# Mutations in a minibinder against a NifU-like protein

The target is the nitrogen fixation NifU-like protein from Microbacteriaceae.

Target sequence: MSLEALYQELLLDHSKRPRGKHLADEEGRTATSHQHNPVCGDDVTLRVRVSSDGDTIRDVTWEGAGCSVSQASASMLTELVEGMPRGEAVALIDGFRTALRSRGEIPLDEDVYLDAAALSGVSRYVARVKCAMLAWVALEDALARA

Starting binder sequence: SVEYHRRFLRAAVRLLRRAVYYGDPRSFRFFLALFEAALAAWRRNDGEDRDLQREVARLRAEIARLGEELARQ

Every structure and every binding outcome here comes from computation rather than experiment.

1. Our first candidate makes two mutations in the binder's first helix, Tyr4 to Ile and Tyr22 to Glu. Tyr4 rests on target Leu3 and hydrogen-bonds to its backbone, while Tyr22 lies against target Arg17. What the pair produces is much weaker predicted binding. The binder can no longer be placed reliably, so we have no new contacts to inspect and cannot divide the blame. The starting binder remains the parent sequence, our best design so far.

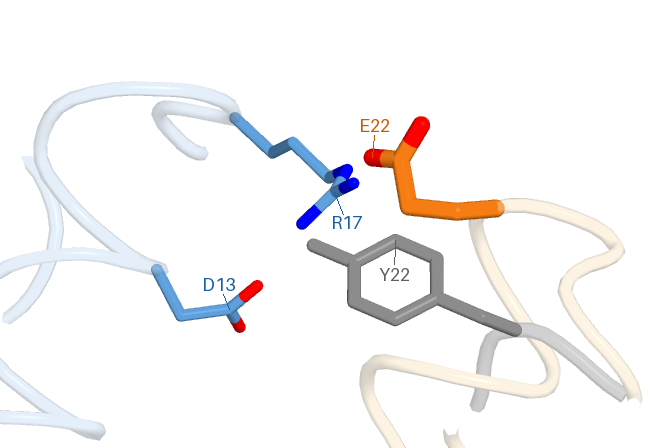
Tyr22 to Glu near target Asp13 and Arg17, with the old side chain in gray, the new one in orange and target residues in blue. Throughout, dashed lines are the polar contacts of just the one model drawn; some don't hold up in repeat predictions, and the text doesn't count them.

2. Next, take Phe8 to Asn with Leu15 to Tyr, in the same helix. Phe8 touches target Met1, Ser2, Leu3 and Leu6, and Leu15 touches target Leu6, Glu9 and Leu10. This candidate should, by prediction, bind far less tightly than the parent sequence, and is dropped. No dependable complex emerges. Asparagine may cover the target's leucines poorly, or tyrosine may be too bulky.

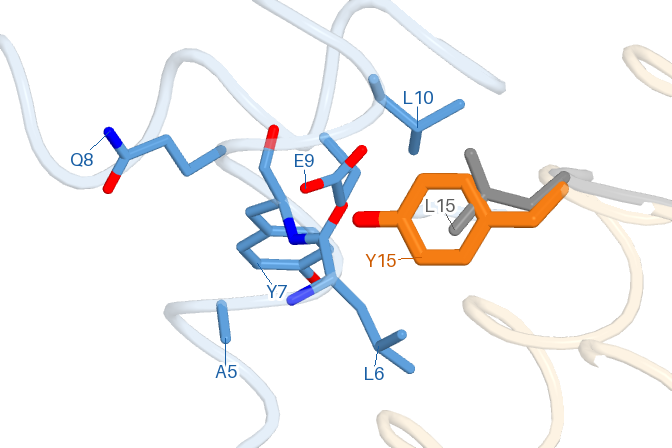
Leu15 to Tyr, laid onto the parent's pose, beside target Leu6, Glu9 and Leu10.

3. Now consider Arg14 to Asp. This first-helix arginine lies across target Leu10, Leu114 and Asp115. Carrying aspartate, the binder is predicted to be much weaker than the parent sequence, so arginine stays. The binding geometry is uncertain, but a short acid plausibly loses packing and is repelled by target Glu110 and Asp115.

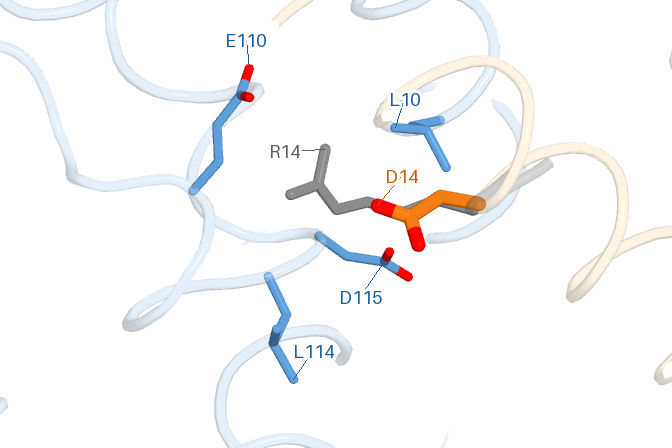
Arg14 to Asp, superimposed on the parent's pose, with target Leu10, Glu110, Leu114 and Asp115.

4. We move to the second helix for Phe30 to Arg, replacing a ring that touches target Met1. Owing to this mutation, the modelled complex strengthens greatly, and the candidate becomes the parent sequence. Arg30 forms a salt bridge with target Glu9. Elsewhere, binder Asp24 pairs with target Arg17 and binder Arg18 hydrogen-bonds to the backbone of target Asp13, although binder Phe31 leaves target Leu6. Charge pairing seems to be worth more here than the lost nonpolar contacts.

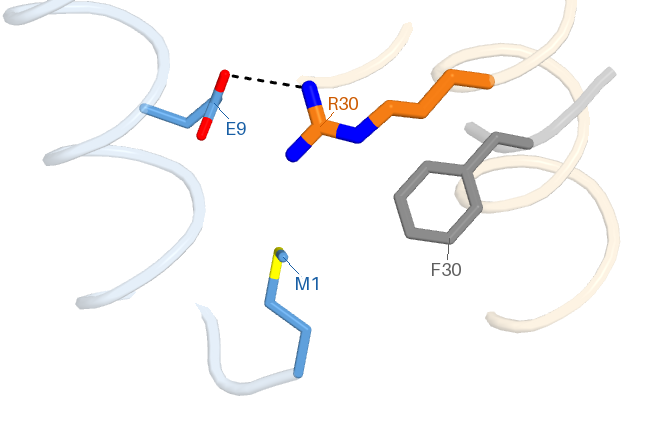
Phe30 to Arg, with target Met1 and Glu9.

5. Here is Tyr22 to Glu on its own. In the current parent, the tyrosine both leans on target Arg17 and hydrogen-bonds to its backbone. As a result of the mutation, predicted affinity is lost, and we keep tyrosine. Glu22 makes a salt bridge with Arg17, but gives up the backbone bond and sits near negatively charged target Asp13. Binder Asp24 loses its own bridge to Arg17, and binder Arg18 loses hydrogen bonds to target Asp13 and His14. The new charge pair apparently costs more than it brings.

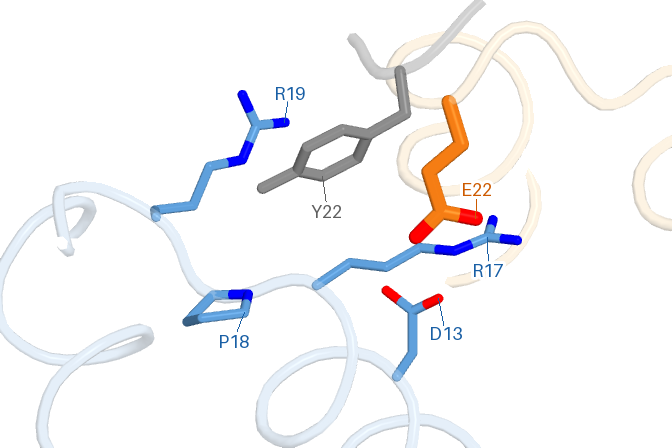
Tyr22 to Glu, with target Asp13, Arg17, Pro18 and Arg19.

6. What about Arg18 to Gly, in the first helix? The arginine forms salt bridges with target Asp13 and Glu79, and hydrogen bonds with target His14 and the backbones of Asp13 and Arg17. Following this mutation, the target is expected to be bound far worse than by the parent sequence, which stands. Glycine only grazes target Asp13 and Arg19, and binder Tyr21 loses its hydrogen bond to Arg19. Removing this polar network probably explains the drop, and glycine may also loosen the helix.

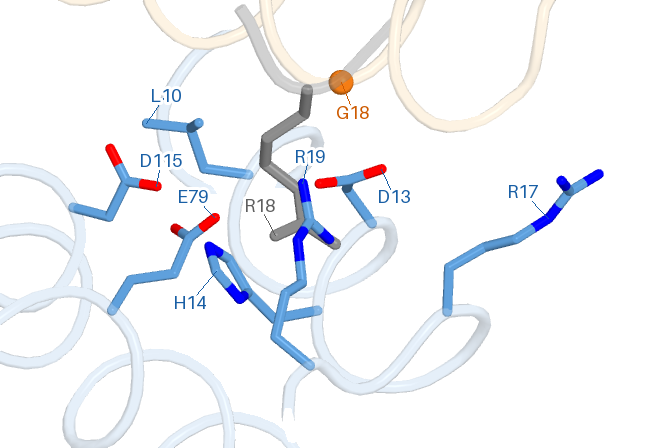
Arg18 to Gly among target Asp13, His14, Arg17, Arg19 and Glu79.

7. The next mutation is Phe8 to His, where the ring meets target Met1, Ser2, Leu3 and Leu6. What histidine produces is tighter predicted binding, and we carry it forward. His8 retains the packing against Ser2, Leu3 and Leu6 and hydrogen-bonds to the Met1 backbone. Binder Leu34 also reaches target Leu6, while binder Arg18 loses its backbone bond to target Asp13. A ring that can both pack and hydrogen-bond seems to suit this end of the target.

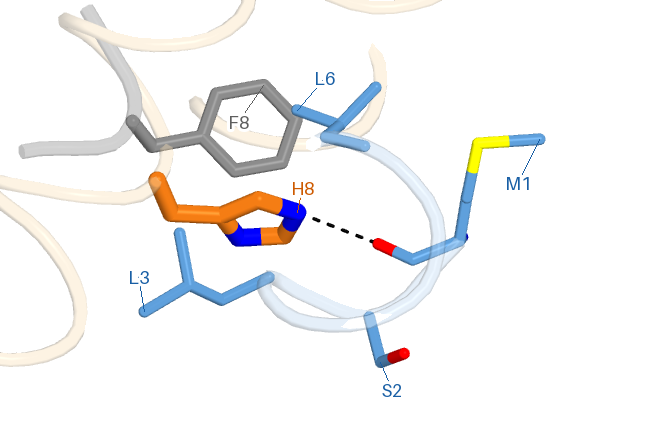
Phe8 to His, with target Met1, Ser2, Leu3 and Leu6.

8. This candidate combines Ala12 to Gly with Asp24 to Phe. Ala12, in the first helix, just brushes target Leu6, and Asp24, in the following loop, pairs with target Arg17. We expect the candidate to bind much less tightly than the parent sequence, so neither mutation is kept. There is no trustworthy arrangement to examine. A more flexible helix, the missing negative charge, or both could be responsible.

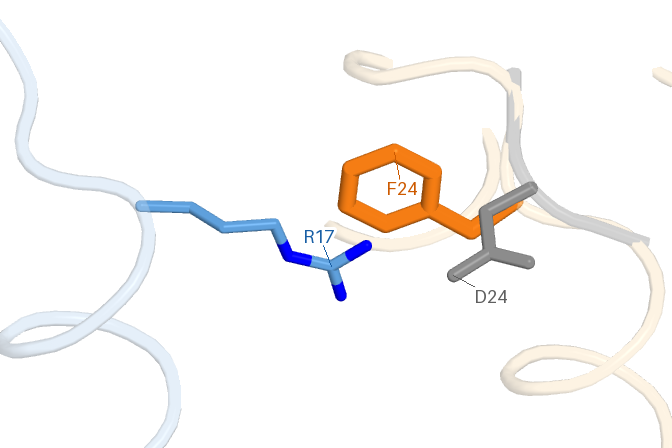
Asp24 to Phe, placed on the parent's pose, beside target Arg17.

9. Now Asp24 to Tyr changes only that loop partner of target Arg17. Carrying tyrosine, the design is predicted to be a far weaker binder than the parent sequence and is set aside. Its position on the target is unresolved, but an uncharged ring cannot supply the salt bridge and may also fit the loop poorly.

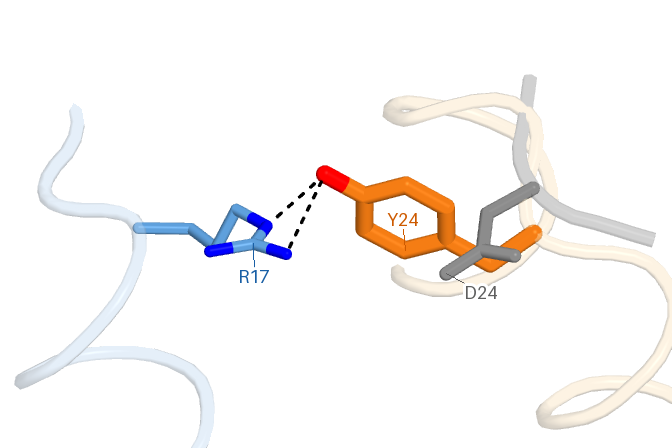
Asp24 to Tyr, with target Arg17.

10. Asp24 to Asn swaps the acid facing target Arg17 for an amide of similar size. Owing to this mutation, the computed complex weakens sharply, and aspartate stays. Asn24 scarcely reaches Arg17. Binder Tyr21 loses its hydrogen bond to target Arg19, though binder Arg14 gains one to the backbone of target Glu110. Since a close match in shape fares badly, as the rings do, charge is probably what matters here.

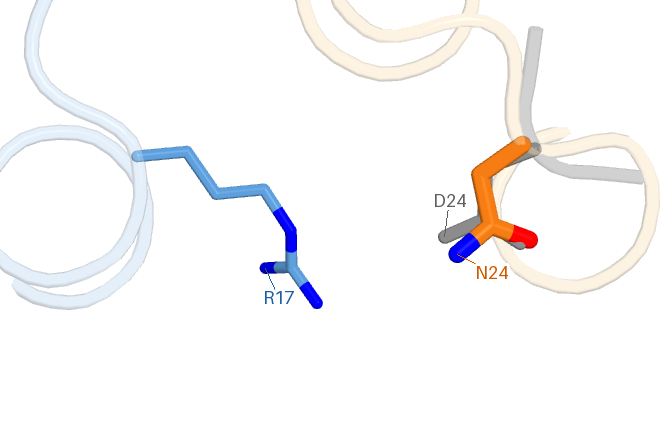
Asp24 to Asn, with target Arg17.

11. We turn to Arg14 to Ile. The arginine now has salt bridges to target Glu110 and Asp115, besides lying against Leu10, Leu114 and Asp115. As a result of the mutation, predicted affinity falls, leaving the parent sequence unchanged. Ile14 still touches Leu10 and Asp115, but loses Leu114 and the salt bridges. Binder Arg7 pairs with Glu110 instead, apparently without making up the difference.

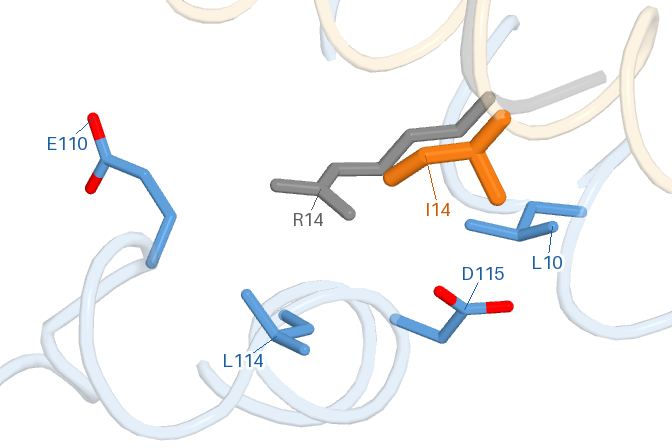
Arg14 to Ile, with target Leu10, Glu110, Leu114 and Asp115.

12. Two helical turns earlier, Arg7 to Leu replaces a side chain resting on target Leu3. Following this mutation, the target is predicted to be bound better, giving us a new parent sequence. Leu7 touches both Leu3 and target Glu110. The arginine has no steady salt bridge to lose in the parent, and leucine is probably the more suitable neighbour for nonpolar Leu3.

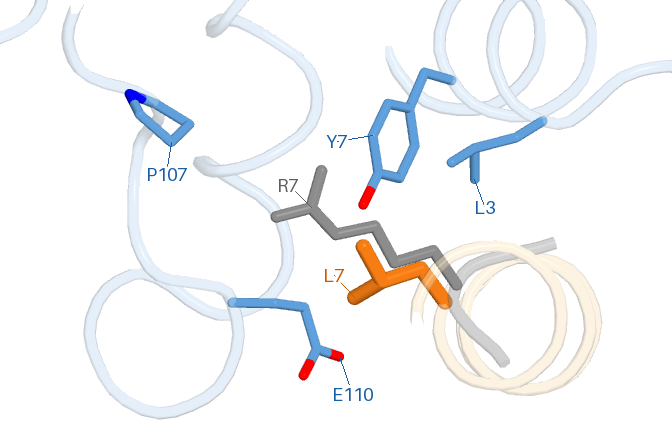
Arg7 to Leu among target Leu3, Tyr7, Pro107 and Glu110.

13. Now apply the same substitution as Arg14 to Leu. This arginine contacts target Leu10 and Leu114 and pairs with target Glu110 and Asp115. What leucine produces here is weaker predicted binding, so Arg14 remains. Leu14 touches only Leu10 and Glu110. Together with the aspartate and isoleucine results, this suggests that the position needs both reach and positive charge.

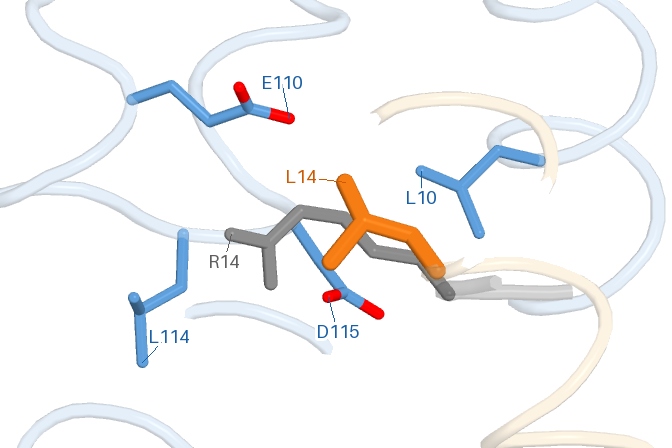
Arg14 to Leu, with target Leu10, Glu110, Leu114 and Asp115.

14. In the second helix, we have Leu34 to Ala with Asn45 to Gly. Leu34 touches target Met1 and Leu6, while Asn45 has no lasting contact with the target. This candidate should, in the model, bind more tightly than the parent sequence, and both mutations go forward. Ala34 only skims Leu6, and Gly45 likewise has no regular partner. Binder Phe31 regains Leu6 as binder His8 loses it. A smaller residue at position 34 may let Phe31 settle in, but we cannot credit either mutation separately.

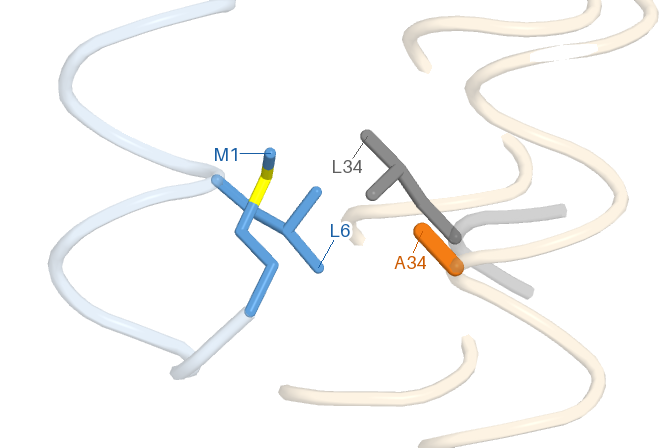
Leu34 to Ala, with target Met1 and Leu6.

15. Tyr22 to His exchanges the ring that lies on target Arg17 and bonds to its backbone. As a result, predicted affinity is neither appreciably gained nor lost, and the parent sequence is retained. His22 keeps the packing without the hydrogen bond, and binder Arg18 picks up target Leu10. Set beside the glutamate result, this suggests that a largely neutral ring matters more than that bond.

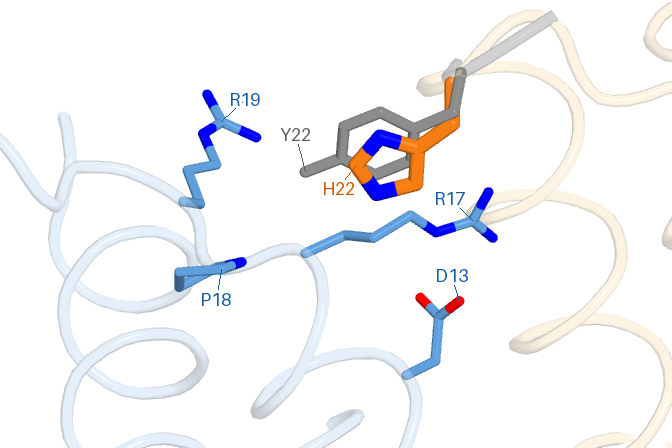
Tyr22 to His, with target Asp13, Arg17, Pro18 and Arg19.

16. Next door, Tyr21 to Arg replaces a ring lying against target Arg19. Following this mutation, the target is expected to be bound about as well as by the parent sequence, which we keep. Arg21 still touches Arg19 despite their like charges, and binder Phe31 gains contact with target Met1. The packing may offset any repulsion.

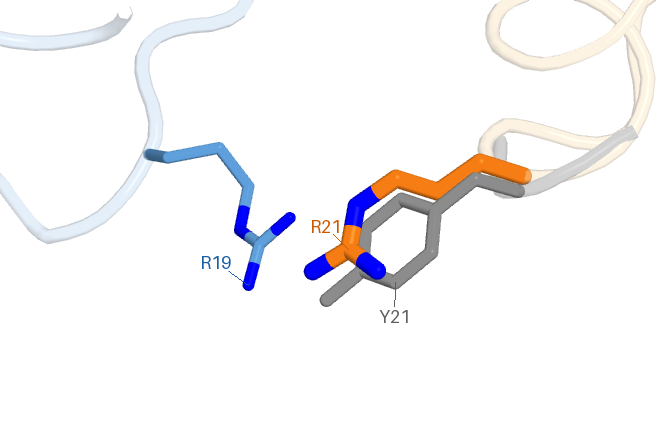
Tyr21 to Arg, with target Arg19.

The best design overall is candidate 14, which carries Arg7 to Leu, Phe8 to His, Phe30 to Arg, Leu34 to Ala and Asn45 to Gly. It is predicted to bind far better than the starting binder, with a confidently modelled interface.

Final sequence: SVEYHRLHLRAAVRLLRRAVYYGDPRSFRRFLAAFEAALAAWRRGDGEDRDLQREVARLRAEIARLGEELARQ

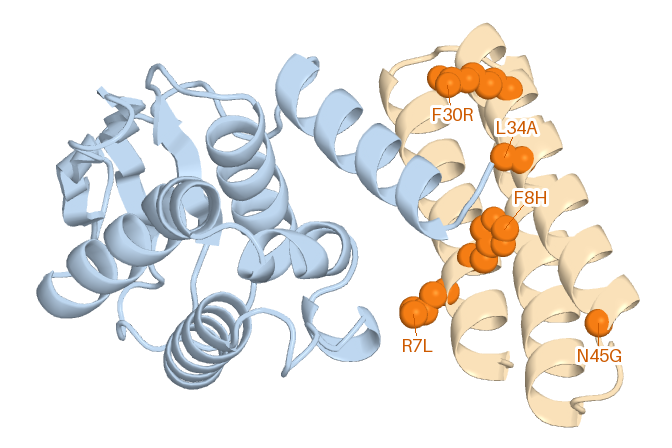
The final complex, with the target in pale blue, the binder in pale orange and side chains that differ from the start as orange spheres.

So what does this target want? The predictions favor a first helix that covers target Leu3, Leu6 and Leu10 using binder Leu7, Ala11 and Leu15. Around these sit rings that pack and hydrogen-bond to the target's backbone: binder Tyr4, His8 and Tyr22. From the second helix, Phe31 covers target Leu6, and a small residue at position 34 is favored, at least alongside Gly45.

The predictions also favor matched charges: binder Arg14 with target Glu110 and Asp115, binder Arg18 with target Asp13 and Glu79, binder Arg30 with target Glu9, and binder Asp24 with target Arg17. On the binder, they tolerate arginine at position 21 and histidine at 22. They argue against an acid at 14 or 22, trading away the long arginines at 14 and 18, and removing the negative charge at 24.